The target is cellular retinoic acid-binding protein 1, which carries retinoic acid inside cells. Its site combines a largely hydrophobic helical surface with neighbouring loops and strands that bear charged side chains.

Target sequence: MDGWTKESVCREAAEETEDQSHTPGREMANFSGTWKMRSSENFDELLKALGVNAMLRKVAVAAASKPHVEIKQDGEHFYIKTSTTVRTTEISFQIGEEFNEETVDGRKCKSLATWETENKIYCKQTLVSGNGPKTFWSRELKGDELILVSLVI

Our starting minibinder, 93 residues long: DLEARFERLLDELQKEGGPAPQIVFELIREAGFEAYRAKRQGDTRREERLFRRFQRRVRRVLEEQGVENEELIRQVMEFLDLIFRMIFQGAQQ

Predicted complex (target, then binder):
Amino acid sequence: MDGWTKESVCREAAEETEDQSHTPGREMANFSGTWKMRSSENFDELLKALGVNAMLRKVAVAAASKPHVEIKQDGEHFYIKTSTTVRTTEISFQIGEEFNEETVDGRKCKSLATWETENKIYCKQTLVSGNGPKTFWSRELKGDELILVSLVI
Amino acid sequence: DLEARFERLLDELQKEGGPAPQIVFELIREAGFEAYRAKRQGDTRREERLFRRFQRRVRRVLEEQGVENEELIRQVMEFLDLIFRMIFQGAQQ
Repeated sequence: MDGWTKESVCREAAEETEDQSHTPGREMANFSGTWKMRSSENFDELLKALGVNAMLRKVAVAAASKPHVEIKQDGEHFYIKTSTTVRTTEISFQIGEEFNEETVDGRKCKSLATWETENKIYCKQTLVSGNGPKTFWSRELKGDELILVSLVI
Repeated sequence: DLEARFERLLDELQKEGGPAPQIVFELIREAGFEAYRAKRQGDTRREERLFRRFQRRVRRVLEEQGVENEELIRQVMEFLDLIFRMIFQGAQQ
């Protein structure tokens, strides 16, 4: 346990606002639906690992955002729209093909999403320029919850 | 002092309850991250434009949400100004 203290993990859980079929079985899961964030853990530690100053971290944690997430999935193609009252982000990607994105702290990166399991996609992010911590995310369908993990190494 | 101002604003917003206080913090967070991104990119030419844009945005959203507490509005705007100066002052040194 002691050799992995360099990682910072933020876990966020969202629940579906309208029922849709999420039958993972032998097929890859279908993430389509509308989702509302229910909880968030360790966001401060994630931002600290990214080098965000303490005051901005306090502001970010105090905001306690609970975004609305819309996912449209067609086979291996994903469209994910994440909305709060003040910010909307949209990404579209194909599994296995790089796409443009921003890290959690807003740096431009190239993202590459792949299936980790039948119900989990995992994304590696590479900064477009400069150096910095390595960042990743995953989205996993666990029953009626969508689990987003953000990881910094 | 900035820490003390943050704590006071947090207390006052929590006393208001409901979605308006949450929206205020979301606005301050967004403004702070945008300023932080601009600082990281070395884009000092945008500092004043960015600040004015967020000032207008914050005022507009407060009006739309029906926030009537004028002292609270003043505190929010002052805190936003302090956050921007803190972030960009560090970039100027």

Binder helix 2 runs across the site, while helices 1 and 4 meet the region around target M55 and V59. All structures and binding changes here come from computational prediction, and none is measured. Each mutant makes substitutions in the baseline, the best binder so far, and is compared with it.

Problem: Tell me, does F25I, in helix 2, gain or lose affinity for the target?

Solution: It loses predicted affinity. Binder F25 rests against target A62 and A63, and the mutant cannot be placed reliably. Alanines offer little surface, and the shorter, branched isoleucine probably covers them less well than a flat ring.

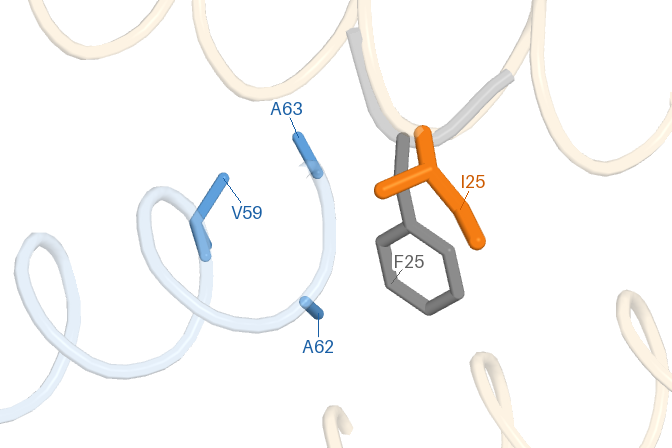
F25I beside target V59, A62 and A63, with the old side chain gray, the new one orange and target residues blue. The close-ups each come from a single predicted structure, whose polar contacts are dashed; the discussion ignores those that don't recur across predictions.

Problem: Frankly, is F33L, further along helix 2, bad news for binding?

Solution: Yes, predicted binding suffers greatly. Binder F33 spans target L47, L56 and A60, and with leucine no dependable complex emerges. Leucine is hydrophobic too, which suggests that this patch needs the size or shape of the ring.

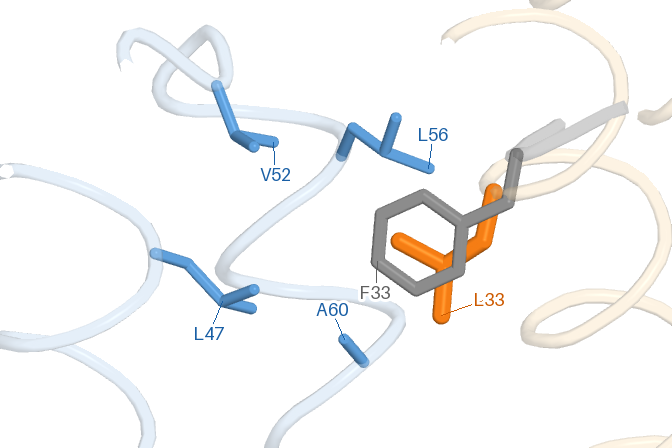
F33L with target L47, V52, L56 and A60.

Problem: Would you kindly judge E7F/E26R/R37N: a gain or a loss for binding?

Solution: Seemingly a large loss, as modelled. In the baseline, binder E7 grazes target K58, binder E26 lies against target V86, and binder R37 meets target G106 near the like-charged R87. Every substitution alters a charge, but the mutant's placement is uncertain and none can be blamed alone.

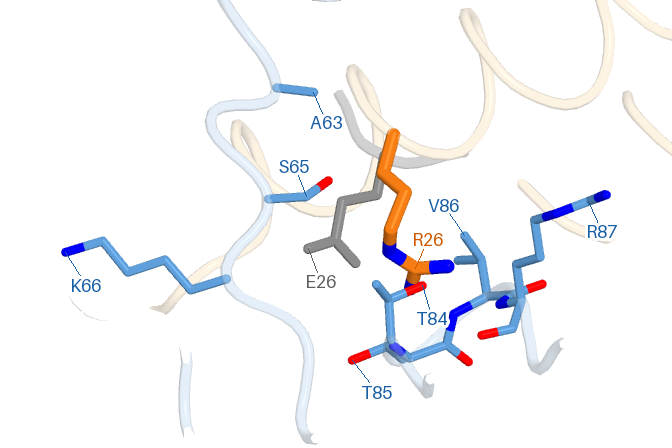
E26R, laid onto the earlier design's pose, near target S65, T84, V86 and R87.

Problem: How does F6M, in helix 1, affect the thermodynamic favourability of binding?

Solution: It goes down in the prediction. Binder F6 nestles among target M55, K58, V59 and A62. The mutant has no trustworthy bound arrangement, so we can only infer that a flexible methionine fills this space less well than a rigid ring.

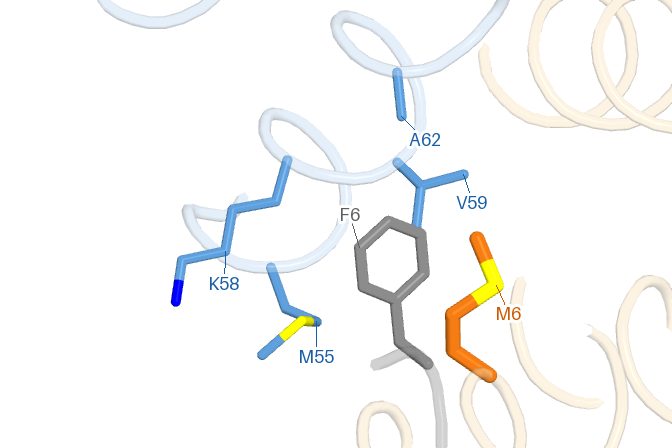
F6M with target M55, K58, V59 and A62.

Problem: True or false: F6H/F25L/R57E would boost affinity for the target.

Solution: False; predicted affinity falls sharply. Binder F6 and F25 both lean on the target helix around A62, while R57, in binder helix 3, hydrogen-bonds to the backbone of target V86. Shrinking the hydrophobic surface and removing a hydrogen-bond donor could each hurt, and the mutant's position is too uncertain to say more.

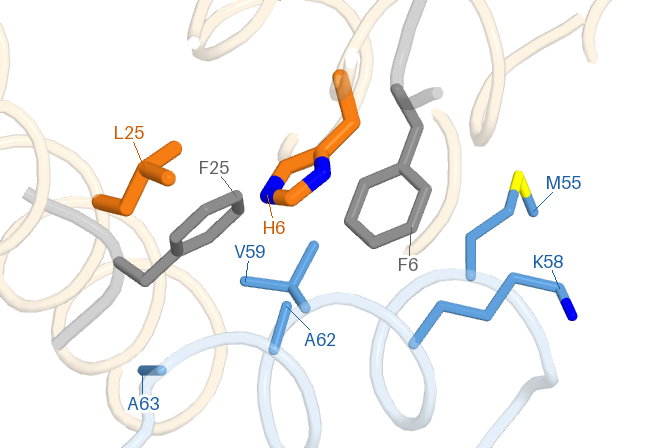
F6H and F25L with target M55, K58, V59, A62 and A63.

Problem: Tell me whether E26I/R29M, in helix 2, gains or loses affinity.

Solution: It is predicted to lose a great deal. Binder E26 touches target V86, and binder R29 lies on target A60 and hydrogen-bonds to target S65. Both become nonpolar, and methionine cannot donate that bond. With no reliable complex to inspect, the cause stays open.

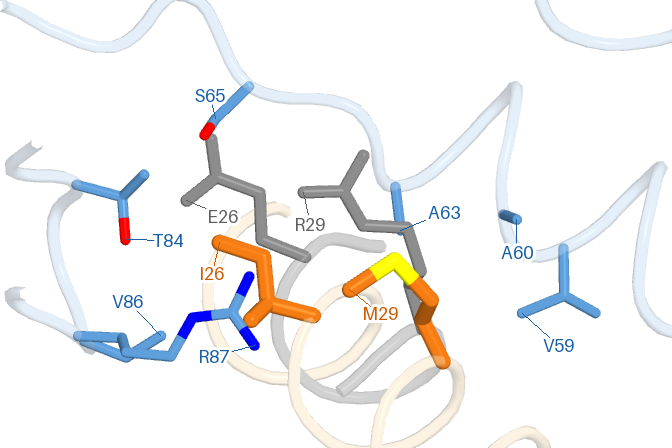
E26I and R29M with target A60, S65, T84 and V86.

Problem: Honestly, is F25Y/E30D bad news for binding?

Solution: Yes, computed binding suffers badly, and the mutant finds no convincing placement. Tyrosine adds a hydroxyl to the ring facing the nonpolar target A62 and A63, and aspartate shortens the side chain that forms a salt bridge with target R87. Either helix 2 substitution might be responsible.

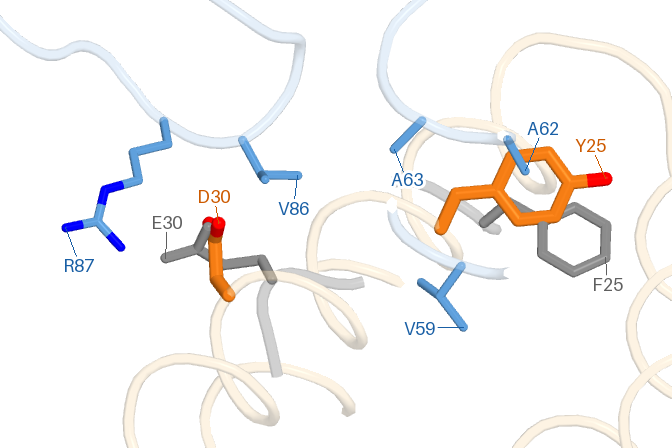
F25Y and E30D with target A62, A63, V86 and R87.

Problem: In your view, is R29A/I87F, in helices 2 and 4, a gain or a loss?

Solution: Seemingly a gain in predicted binding, and this mutant becomes the baseline. Binder A29 gives up the hydrogen bond to target S65 and only brushes the target helix. Where binder I87 grazed target N53, F87 settles on target L56. Elsewhere, binder E34 pairs with target R87, and binder Y36 reaches target L50 and D105. Less bulk at 29 and more hydrophobic surface at 87 may both help the fit.

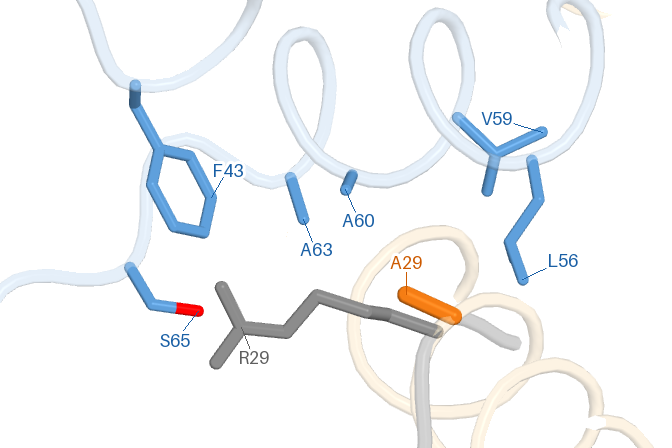
R29A with target L56, V59, A60, A63 and S65.

Problem: What does E3R/Q65F, in helices 1 and 3, do to the favourability of binding?

Solution: It is computed to go down. Binder E3 forms a salt bridge with target K58, whereas arginine sets positive beside positive. Binder L2 and F6 lose target M55, and F6 also leaves target K58. Binder position 65 makes no lasting contact either way, so repulsion is the likelier cause, though it is not isolated.

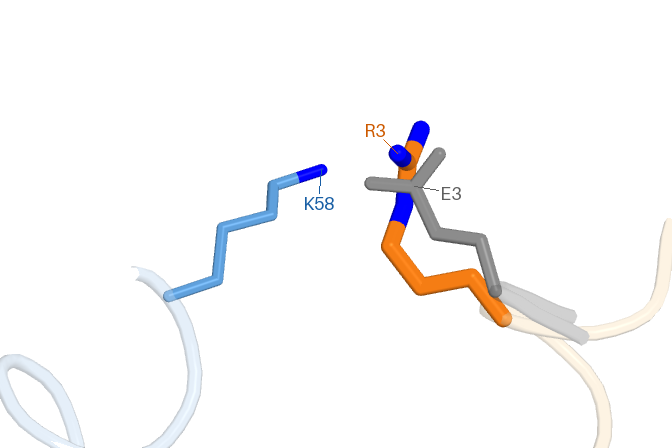
E3R beside target K58, with the old binder laid onto the new pose.

Problem: True or false: Q22S/Y36E/R40E, all in helix 2, would raise affinity.

Solution: True, predicted affinity goes up, and all three substitutions join the baseline. Binder R40 paired with target D105 but sat near the positive target R107; E40 forms a salt bridge with that arginine. Binder E36 trades tyrosine's contacts with target L50, V52 and D105 for a hydrogen bond to target N53. Binder position 22 still only skims the surface. Better charge matching is a plausible reason, but the credit belongs to the set.

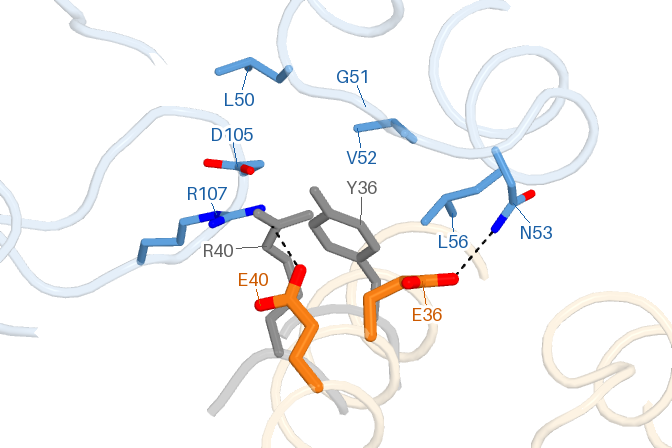
Y36E and R40E with target L50, V52, N53, D105 and R107.

Problem: Tell me, does I23L/R37H, also in helix 2, gain or lose affinity?

Solution: It loses heavily in the prediction. Binder I23 lightly touches target T85 and V86. Binder R37 holds target D105 through a salt bridge and a backbone hydrogen bond, and lies along target G106 and R107. Histidine, shorter and mostly neutral, probably cannot do the same, although the mutant yields no reliable complex and I23L may contribute.

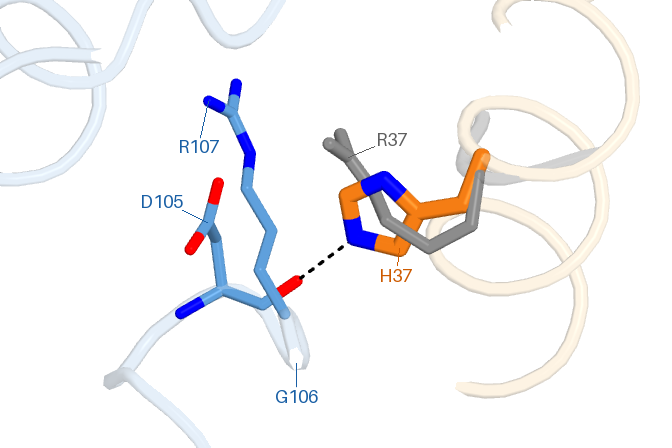
R37H with target D105, G106 and R107.

Problem: Plainly put, is E30L, in the middle of helix 2, bad news?

Solution: No, good news: predicted binding rises greatly, and L30 enters the baseline. By now binder E30 only grazes target V86 and R87, without its original salt bridge. Leucine packs against target R87, presumably using the hydrocarbon part of the arginine and avoiding the cost of partly burying an unpaired charge. Binder L2 and F6 also regain target M55, although binder F33 leaves target L47 and A60.

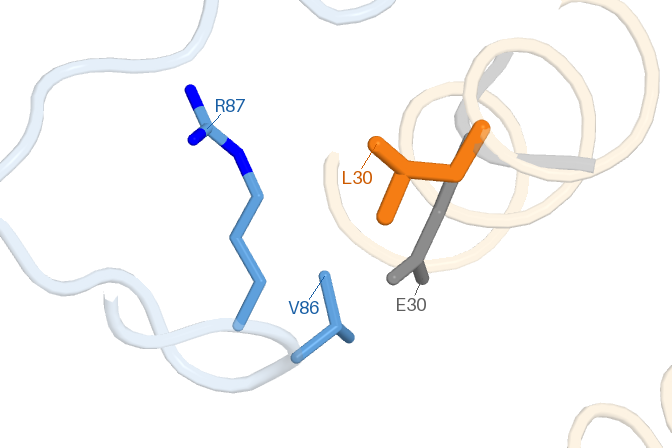
E30L with target V86 and R87.

Problem: Would you kindly call E7V/F33L, in helices 1 and 2, a gain or a loss?

Solution: Seemingly a large loss of computed affinity. Valine removes the salt bridge that binder E7 now makes with target K58, and binder L2 and F6 slip off target M55. Binder L33 keeps target V52 and L56 but misses target D105. F33L was harmful alone earlier, so it probably shares the blame.

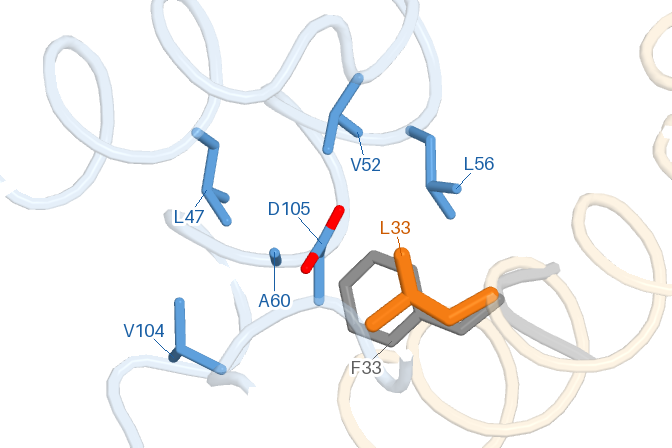
F33L with target V52, L56, V104 and D105.

Problem: How is the thermodynamic favourability of binding affected by E3H, in helix 1?

Solution: It goes far down, as modelled. Histidine still touches target K58, but the salt bridge is gone, and binder F6 loses target M55, K58 and V59. This lone substitution suggests that the negative charge helps seat helix 1 so that its ring can pack.

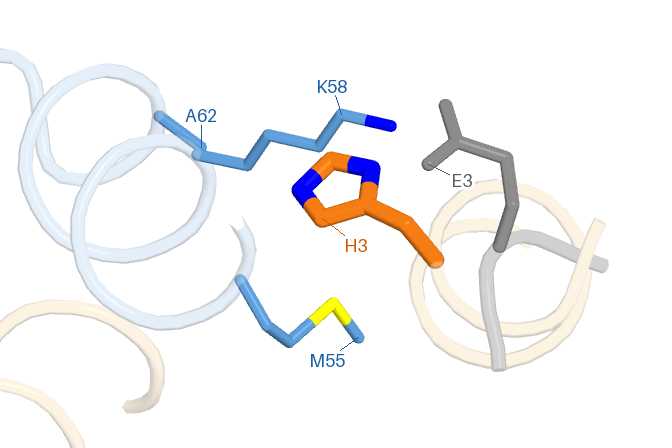
E3H with target M55, K58 and A62, the old binder laid onto the new pose.

Problem: True or false: R37Y/F79T, in helices 2 and 4, would boost affinity.

Solution: False; expected affinity drops steeply. Tyrosine abandons arginine's hold on target D105, G106 and R107 and merely brushes target S129. Binder F79 covers target M55 and V59, while the small, polar threonine makes no consistent contact. A charge pair and hydrophobic packing vanish together, and either could matter.

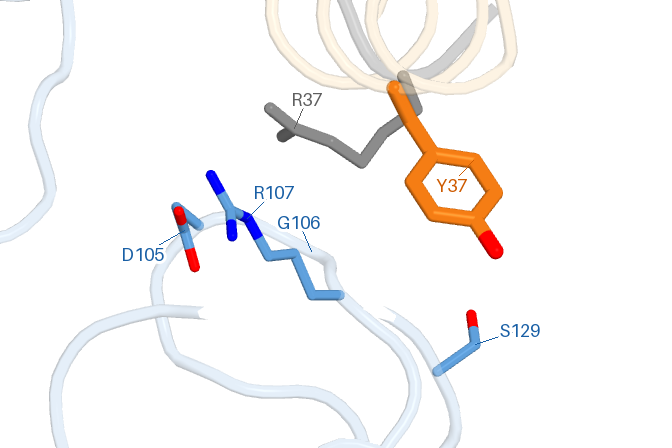
R37Y with target D105, G106, R107 and S129.

Problem: Tell me whether E3H/Q65F/R85M, in helices 1, 3 and 4, gains or loses affinity.

Solution: It loses much of its predicted affinity. Binder H3 lets go of target K58, and binder L2 and F6 shed packing. Binder position 65 skims target T85 before and after, and binder position 85 stays unengaged. Since E3H alone was very damaging, it may be enough to explain this.

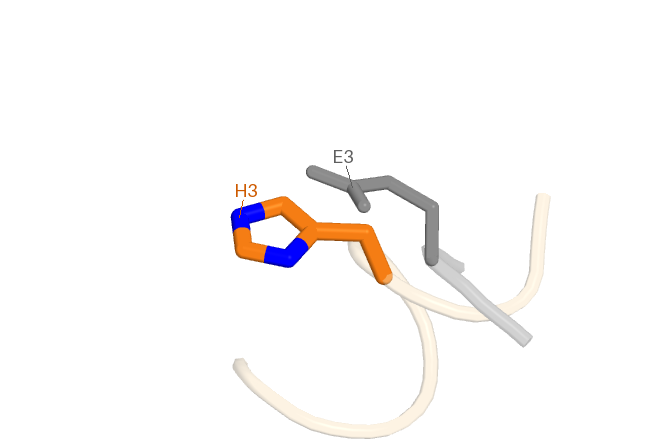
E3H, with the old binder laid onto the new pose and no target residue near enough to draw.

Problem: Candidly, is E3Y/F6V/E7K, all in helix 1, bad news for binding?

Solution: Yes, modelled binding suffers severely. The salt bridges from binder E3 and E7 to target K58 disappear. Binder Y3 finds target A62, but neither V6 nor K7 holds on to the target. The helix appears to lose its charge match and its hydrophobic anchor at once.

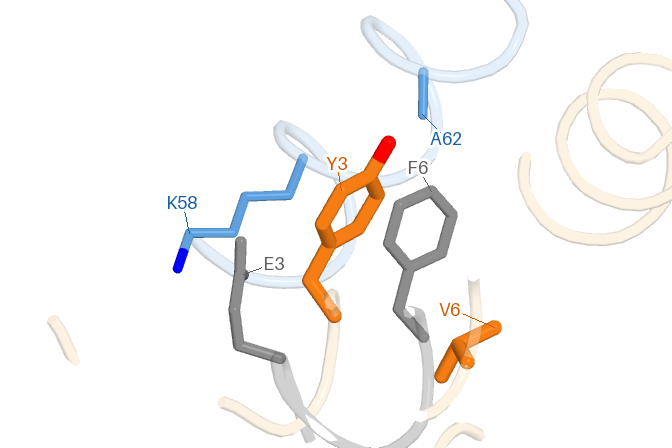
E3Y and F6V with target K58 and A62, the old binder laid onto the new pose.

Problem: Would you say L27I/A29L, in helix 2, is a gain or a loss?

Solution: Seemingly neither; the prediction is a wash, and the baseline stays. Binder I27 meets target V86 just as leucine did, and binder L29 keeps target A60 while adding target L56. However, the salt bridge between binder E40 and target R107 is lost, perhaps offsetting the extra packing.

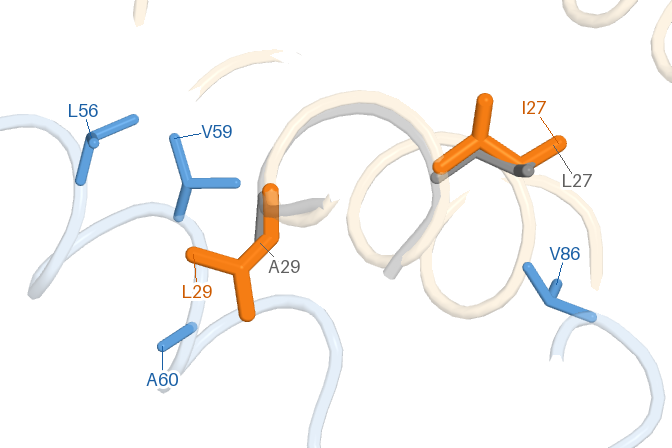
L27I and A29L with target L56, V59, A60 and V86.

The best design overall carries Q22S/R29A/E30L/Y36E/R40E/I87F. It is predicted to bind far better than the start, with a confidently modelled interface.

Its sequence: DLEARFERLLDELQKEGGPAPSIVFELIALAGFEAERAKEQGDTRREERLFRRFQRRVRRVLEEQGVENEELIRQVMEFLDLIFRMFFQGAQQ

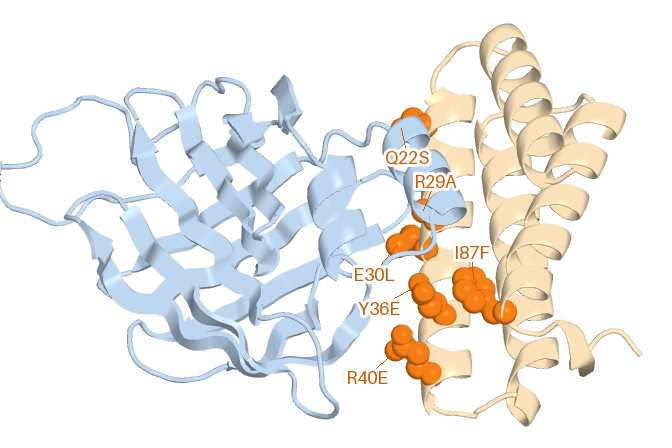
The whole final complex, with the target pale blue, the binder pale orange and side chains that differ from the start as orange spheres.

So what does this target want from a binder? The predictions favor phenylalanines at binder positions 6, 25 and 33 against the hydrophobic stretch from target V52 to A63, with binder F79 and F87 alongside. Around that core they favor matched charges: binder E3, and probably E7, for target K58; binder R37 for target D105; and binder E40 for target R107. Of these charges, only E3 is tested alone. At binder position 30 they prefer leucine to a glutamate that has lost its partner, while position 29 accepts alanine or leucine, and the polar S22 and E36 are supported only as part of a set. They argue against replacing the three central rings with smaller or more flexible side chains, even hydrophobic ones, and against removing or reversing the negative charge facing target K58.